# Fitting a helical minibinder to an oxidoreductase surface

A proline near the N terminus, its ring a small nonpolar platform beside several leucines, marked this site on an Alteromonadaceae oxidoreductase (FAD/NAD(P)-binding and FAD-binding regions).

Target: MLQLTPKTIRIVDFYEDGTDSRHFTFEPKGFAHKEPIAIGQFFMLTVPGAGLAPFTYTSLPDNQGRFTALIRKVGKLTDKLFTLKKGDLLGYNGPHGNGWPVAQIHQKEVLIVAGGCGLAPVSTAIDYLIEAGRAASVTLLYAARDKESQVLKQERARWNSKIKVFETLDTQGDRGHSGLPTQYLSTVLSQCHRQPNMLLTCGPEAMMKDIAKMCLGLGFESSDIWLSIERRMRCGVGLCGHCYIGSSYACKQGPSYCYDELIAFENNHNTGLSGYMEHFQYC

Starting 87-residue binder: DDDDESEEEIEIKLKIELEYLVETAKELKRDIKKFPKGSKKNKELLKNAKALREAIIEYYDNFDPEGRKKLEKIKEELEELIERYSQ

Predicted complex (target, then binder):
Amino acid sequence: MLQLTPKTIRIVDFYEDGTDSRHFTFEPKGFAHKEPIAIGQFFMLTVPGAGLAPFTYTSLPDNQGRFTALIRKVGKLTDKLFTLKKGDLLGYNGPHGNGWPVAQIHQKEVLIVAGGCGLAPVSTAIDYLIEAGRAASVTLLYAARDKESQVLKQERARWNSKIKVFETLDTQGDRGHSGLPTQYLSTVLSQCHRQPNMLLTCGPEAMMKDIAKMCLGLGFESSDIWLSIERRMRCGVGLCGHCYIGSSYACKQGPSYCYDELIAFENNHNTGLSGYMEHFQYC
Amino acid sequence: DDDDESEEEIEIKLKIELEYLVETAKELKRDIKKFPKGSKKNKELLKNAKALREAIIEYYDNFDPEGRKKLEKIKEELEELIERYSQ
């Protein structure tokens, strides 16, 4: 059954976390999540007077039901959101999406390659994987434009004590060119005791395509290469909203896609990865 | 007292609900046109249009006259889509 009534959440706190980005803590007002939220799922946020948009969890609900999201100021909705204060109310629908392939990740040597605010969609996967040895190993390569634009500072500091974290910077602002992350990948892999055999990636389209192709050439199975993709969307009901207002489409279409699915999709529909930027526009 | 809803909180909740219904209807109207009539995706969006119409009917009396007028407009637009694509 469709859940068309937004729930109400309250802004508990927020702090600056990267240039033009804030890390918000939200809490349910008058409800509790009935089902566990899977890593890599997302939610829709309704901002009164400014519309609605999807955002990813950077922490899943705790014992008090509080959860977090990293949000970048990029348009009308996020401009309005950034004027709000602690205690203000927002609309909430979620969780939505298929999440990361948890069952396939267990006992893998996992490589995670994130670019820009694409670190946010993988953050819950990292936290999941480092607990209780759920993955055989986890290696993070995080690419950002410059030091000031890096996000999730607290999380990265926490991860550094438990996994290998590699960072690259593109101080020249080369957009659409993934050379720096791809050039550094060989160095990252040379420092792994056991070679990664599974990829989770989220970030600019060019980066994800190049990293996926490199991993294929290194012998990764195409079924072990996963990309976080979104379609261009502006609503809760369009392609994204229709897919996430009910269960019929959300489980199959995203935001996490196996490489095999993306290749088949590109060949048959000529839509490729071109739509993913709207998903990351708000993180 | 955290358990008491102020008039201001009730107004914000209604604004949230109105915003969701209006924006969802706008995007559904835009997206249903992208798919051939009778296609699987078009039929799915038609089902969602019917569900949204029912939600509007359910919440209608909660709003002031201005909100009700907005809901009447989007309800009429949804009914036109439902008639057009129900074949």

All structures and binding outcomes here came from computation, not measurement.

Initially, binder helix 1 laid I16 against target P6, T46, P48, L90 and G91, and Y20 against target L4, P6 and L52. From helix 2, A55 and Y59 reached target L4 and T5, respectively.

## Round 1

With L28→I and L45→A, the binder was predicted to grip more loosely than the starting design. Neither position had much direct contact, yet the pose shifted: binder Y20 left target L4, and Y59 lost its hydrogen bond to target T5. Altered packing within the binder may have been responsible.

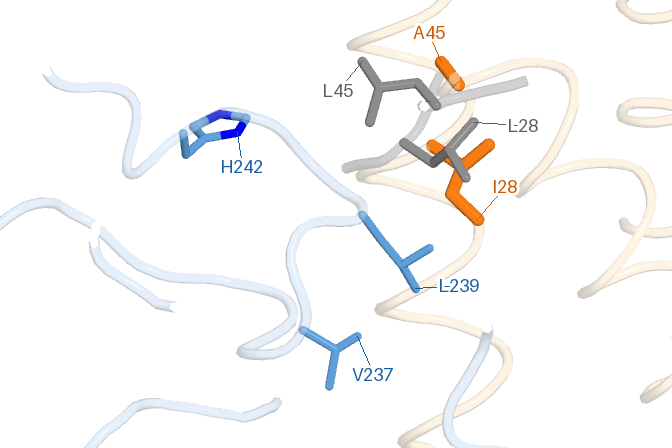
L28→I and L45→A with target V237, L239 and H242 (old side chains gray, new ones orange, target residues blue). Each close-up shows one of several predicted models, with close polar atoms joined by dashes; some don't hold up in repeat predictions, and the text doesn't count them.

## Round 2

Under E17→R, E19→D and L45→F, the modelled interaction suffered. Binder E19 had packed on target T46, G49 and G51 and hydrogen-bonded to both glycine backbones; D19 kept only the bond to G49. R17 merely grazed target T5, while F45 gained packing on target L239, C240 and G241. The lost packing at 19 may have outweighed that gain.

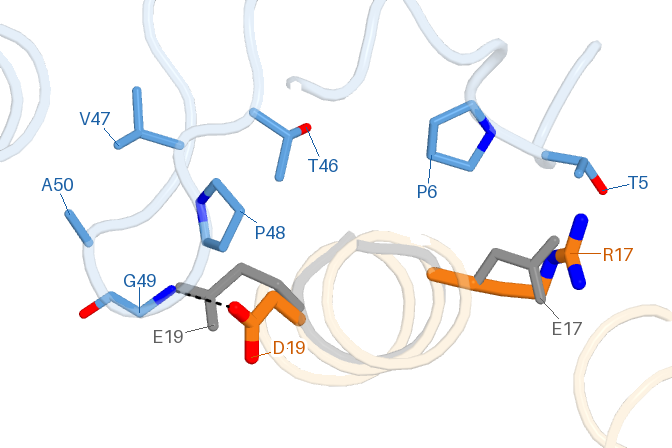
E19→D and E17→R with target T5, P6, T46 and G49.

## Round 3

After Y20→Q, E27→D and D31→N, the computed complex was far less stable. Binder Q20 hydrogen-bonded to the target L4 backbone but lost the ring's packing on target L52. D27 formed a salt bridge with target R234, and N31 bonded to the target C240 backbone. Those polar gains plausibly could not replace an aromatic ring on a nonpolar patch.

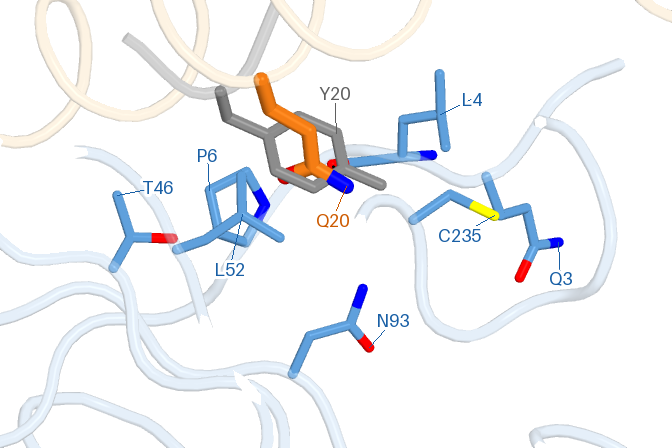
Y20→Q with target L4, P6 and L52.

## Round 4

For I12→N, E17→L and K41→H, the predicted verdict was essentially no change. Binder N12 gave up most of isoleucine's contact with target L89, whereas L17 packed on target T5 and H41 newly packed and hydrogen-bonded with target Y244. Gains and losses may have cancelled, and the starting design stayed.

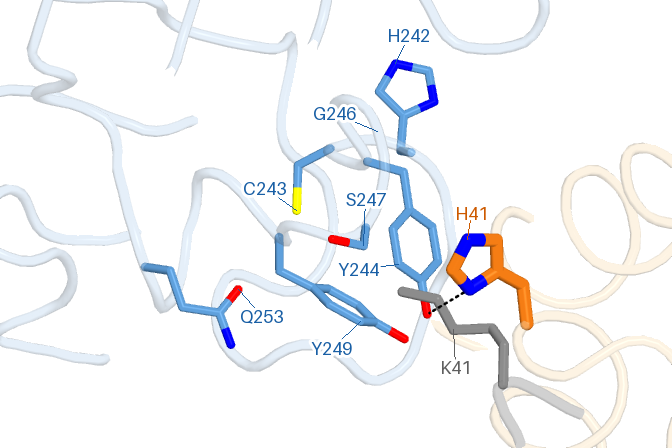
K41→H with target H242, Y244 and Y249.

## Round 5

The I16→E, K40→L variant showed a large loss in predicted affinity and could not be docked reliably. Binder K40 had only brushed target Y249, but I16 had filled the nonpolar patch around target P6, P48 and L90. The cost of stripping water from a carboxylate there was the likelier cause.

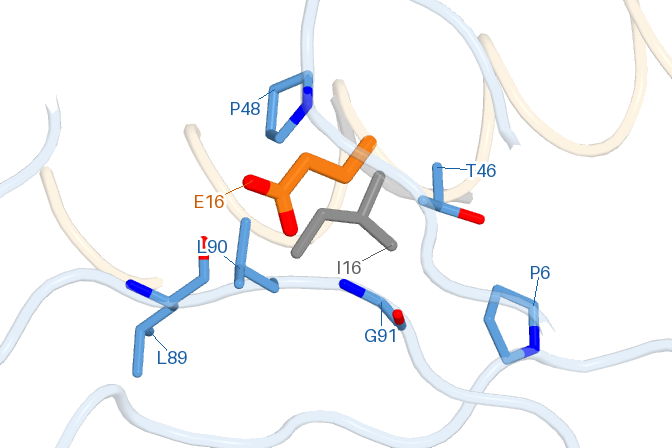
I16→E, laid onto the earlier design's pose, with target P6, T46, P48 and L90.

## Round 6

In silico, E27→A with E44→Q looked like an upgrade, and this became the best design so far. Binder A27 kept the packing on target R234 and added target C240; Q44 lost glutamate's faint contact with target S248 and Y249. A small, uncharged residue at 27 may have let the helix settle closer, though neither replacement was tested alone.

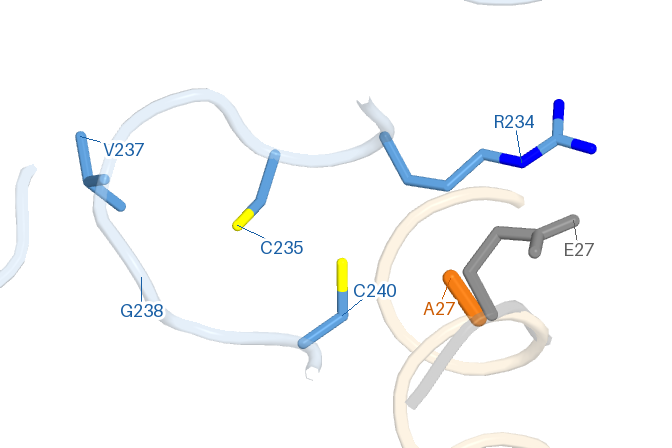
E27→A with target R234, C235 and C240.

## Round 7

With E9→Q, Y20→L and L21→F, the binder was expected to hold far more loosely than the best design so far. Binder E9 had formed a salt bridge with target K29, Y20 had covered target L4, P6 and L52, and L21 had skimmed L4. No trustworthy pose emerged, so the lost charge, the lost ring and the extra bulk at 21 all remained suspects.

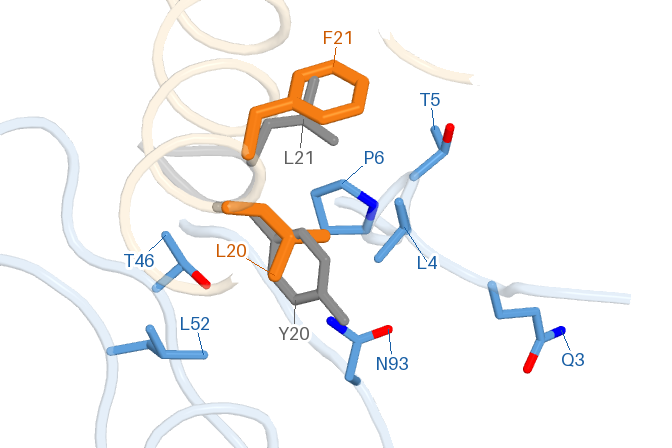
Y20→L and L21→F with target L4, P6 and L52.

## Round 8

Given E17→Q, E19→T and D31→E, the modelled interaction benefited, and all three were carried forward. Binder Q17 traded packing on target P6 for hydrogen bonds to target T5 and the L4 backbone. T19 made fewer contacts than glutamate but, unlike the earlier aspartate, kept packing on target T46 and G51 alongside the G49 backbone bond. E31 hydrogen-bonded to target H242 itself instead of its backbone. Neutral polar groups may have suited the uncharged surface facing 17 and 19.

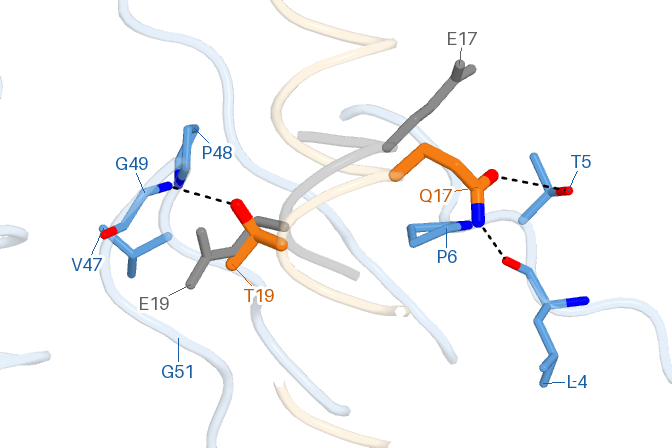
E19→T and E17→Q with target L4, T5, G49 and G51.

## Round 9

With L28→V and Y59→D, the computed complex was about as stable as before, and neither was kept. Binder V28 packed on target C240 as leucine had. D59 and Q17 both lacked the earlier hydrogen bonds to target T5, suggesting those bonds were dispensable.

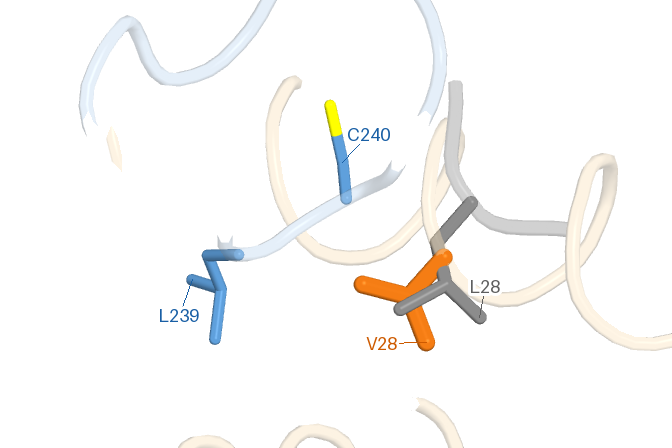
L28→V with target L239 and C240.

## Round 10

On Q44→N and A55→D, the predicted verdict was no real change, so neither was adopted. Binder N44 made no lasting contact, and D55 packed on target T5 instead of L4. Q17 lost its hydrogen bonds to the target, but Y20 gained one to the L4 backbone, perhaps compensating.

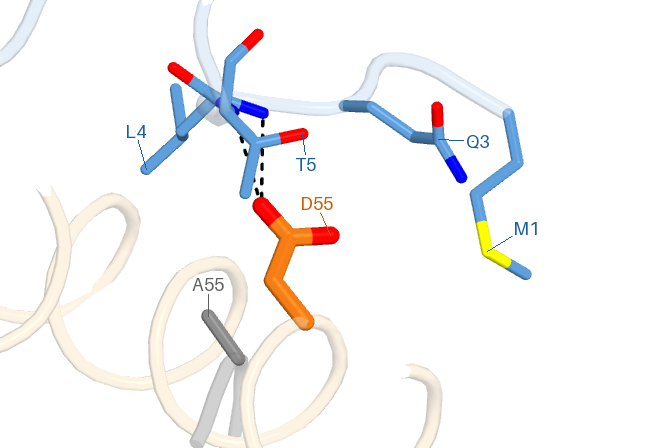
A55→D with target L4 and T5.

## Round 11

The R30→E, K41→W variant left predicted affinity about level and was set aside. Binder E30 removed a positive charge near target R234 without forming a salt bridge, and W41 packed on target Y244 as lysine had. Neither charge relief nor a bigger side chain seemed to matter much at this edge.

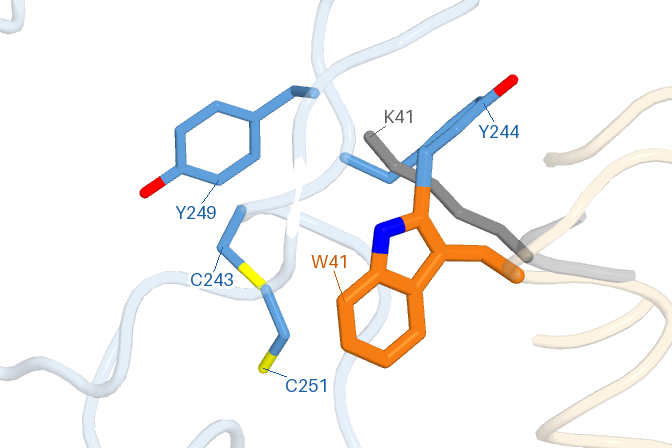
K41→W, with the old binder laid onto the new pose, beside target Y244 and Y249.

## Round 12

Modelling K15→L, E23→R and K41→L suggested a wash, and none was kept. Binder L15 extended its packing from target P48 to G49, and L41 moved from target Y244 to Y249. R23 added a hydrogen bond to the target A50 backbone and still packed on G51 and L52, probably because arginine, like glutamate, has a nonpolar stem.

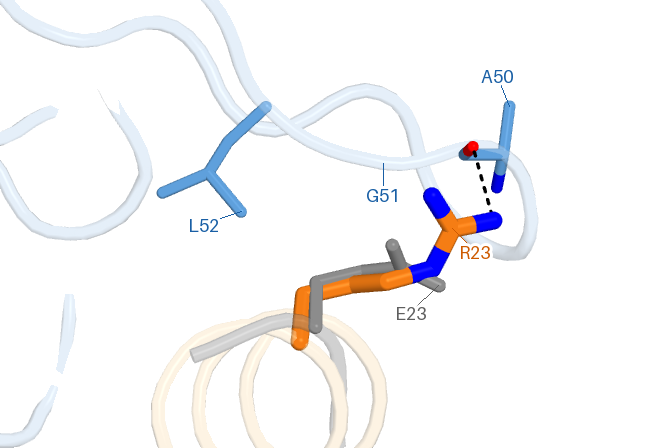
E23→R with target A50, G51 and L52.

## Round 13

With L28→A and E31→D, the predicted grip roughly matched the best design so far, which stayed. Binder A28 lost most of its contact with target C240, while D31 bonded to the backbone of target G241 and H242. Binder L45 newly reached C240, possibly making up for the smaller residue.

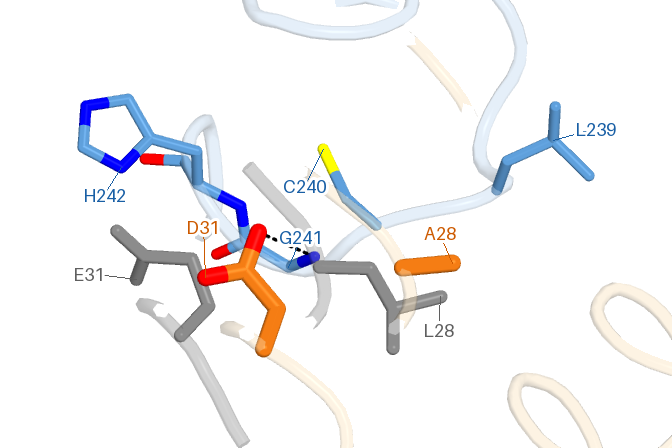
E31→D and L28→A with target C240, G241 and H242.

## Round 14

Under R30→Q and E31→N, the computed interaction was essentially unaffected, and both were dropped. Binder Q30 removed the like-charge pairing with target R234. N31 preserved glutamate's contacts with target G241 and H242 and added a bond to the C240 backbone, so position 31 apparently did not need a charge.

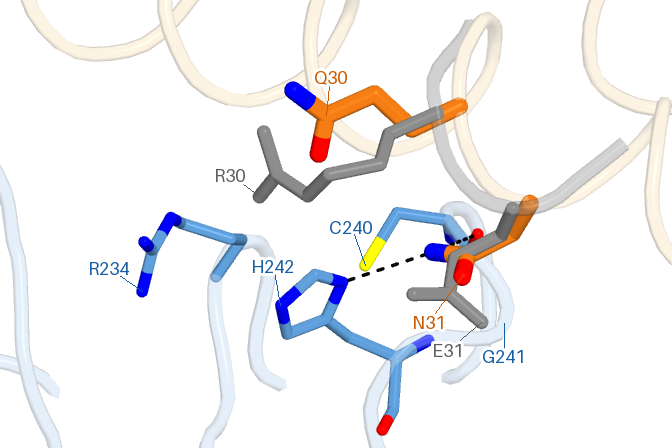
E31→N and R30→Q with target R234, C240 and H242.

## Round 15

After D2→R and A55→L, the modelled complex was about equally stable, so neither was retained. Binder position 2, in a loop, stayed clear of the target. L55 packed on target T5 instead of L4, as aspartate had, suggesting this position cared little about polarity.

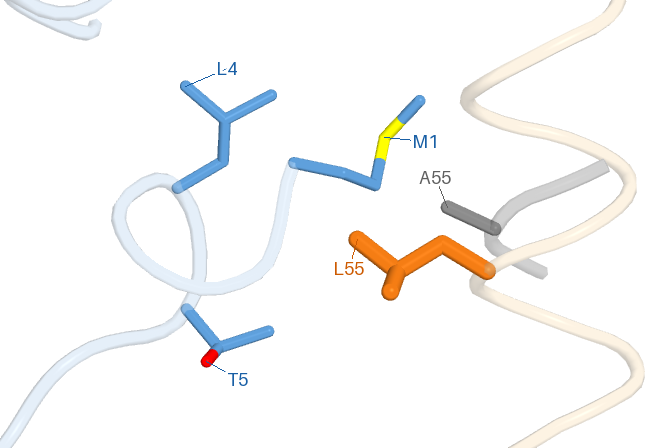
A55→L with target M1, L4 and T5.

## Round 16

For Y20→F and K41→E, the predicted verdict was improvement, and both were kept. Binder F20 held the packing on target L4, P6 and L52 but lost tyrosine's contact and backbone hydrogen bond with target C235. E41 gave up lysine's contact with target Y244. Lost contacts alone did not explain the gain; a ring without a hydroxyl may have been cheaper to bury.

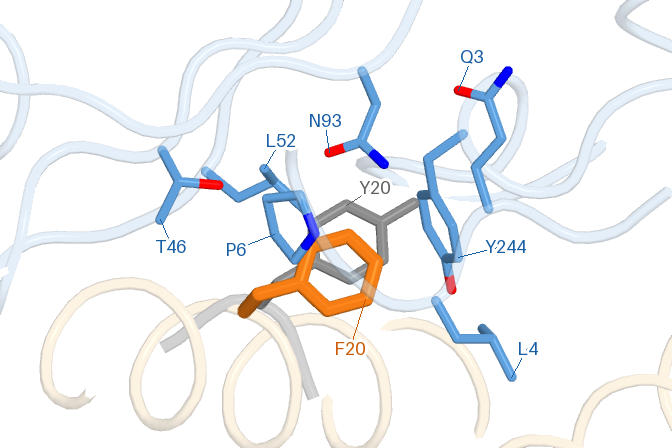
Y20→F with target L4, P6 and L52.

## The resulting design

The round 16 design was the best overall, with a confidently modelled interface and far better predicted binding than the start. It carried E17→Q, E19→T, Y20→F, E27→A, D31→E, K41→E and E44→Q.

Final sequence: DDDDESEEEIEIKLKIQLTFLVETAKALKREIKKFPKGSKENKQLLKNAKALREAIIEYYDNFDPEGRKKLEKIKEELEELIERYSQ

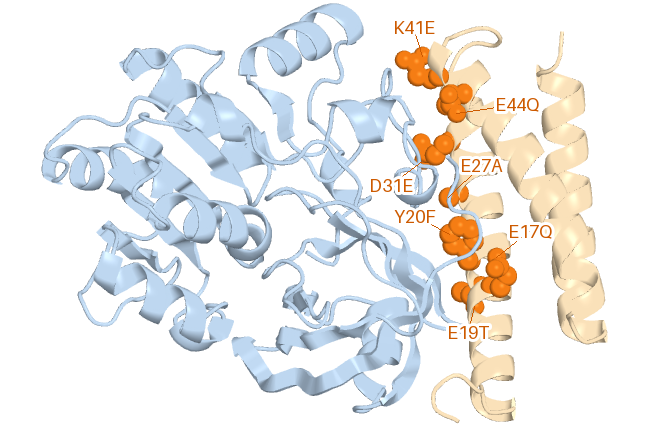
The whole final complex, with the target pale blue, the binder pale orange and side chains that differ from the start as orange spheres.

## What this target wants

Because replacements came in groups, preferences at single positions remained inferences. The predictions favored a nonpolar centre on binder helix 1: isoleucine at 16 against target P6, T46, P48 and L90, and an aromatic ring at 20 over target L4, P6 and L52, with phenylalanine in the best design.

Around that centre, they favored neutral polar residues that could bond to exposed backbone, with Q17 at target L4 and T19 at target G49. Small A27 suited target C240, and E9 paired with target K29. Binder positions 30, 31, 41, 55 and 59 appeared tolerant.

The predictions argued against a charge at 16 or a non-aromatic residue at 20, and more tentatively against aspartate at 19 or 27 and replacing L45. Extra hydrogen bonds at the rim were no reliable route to tighter predicted binding.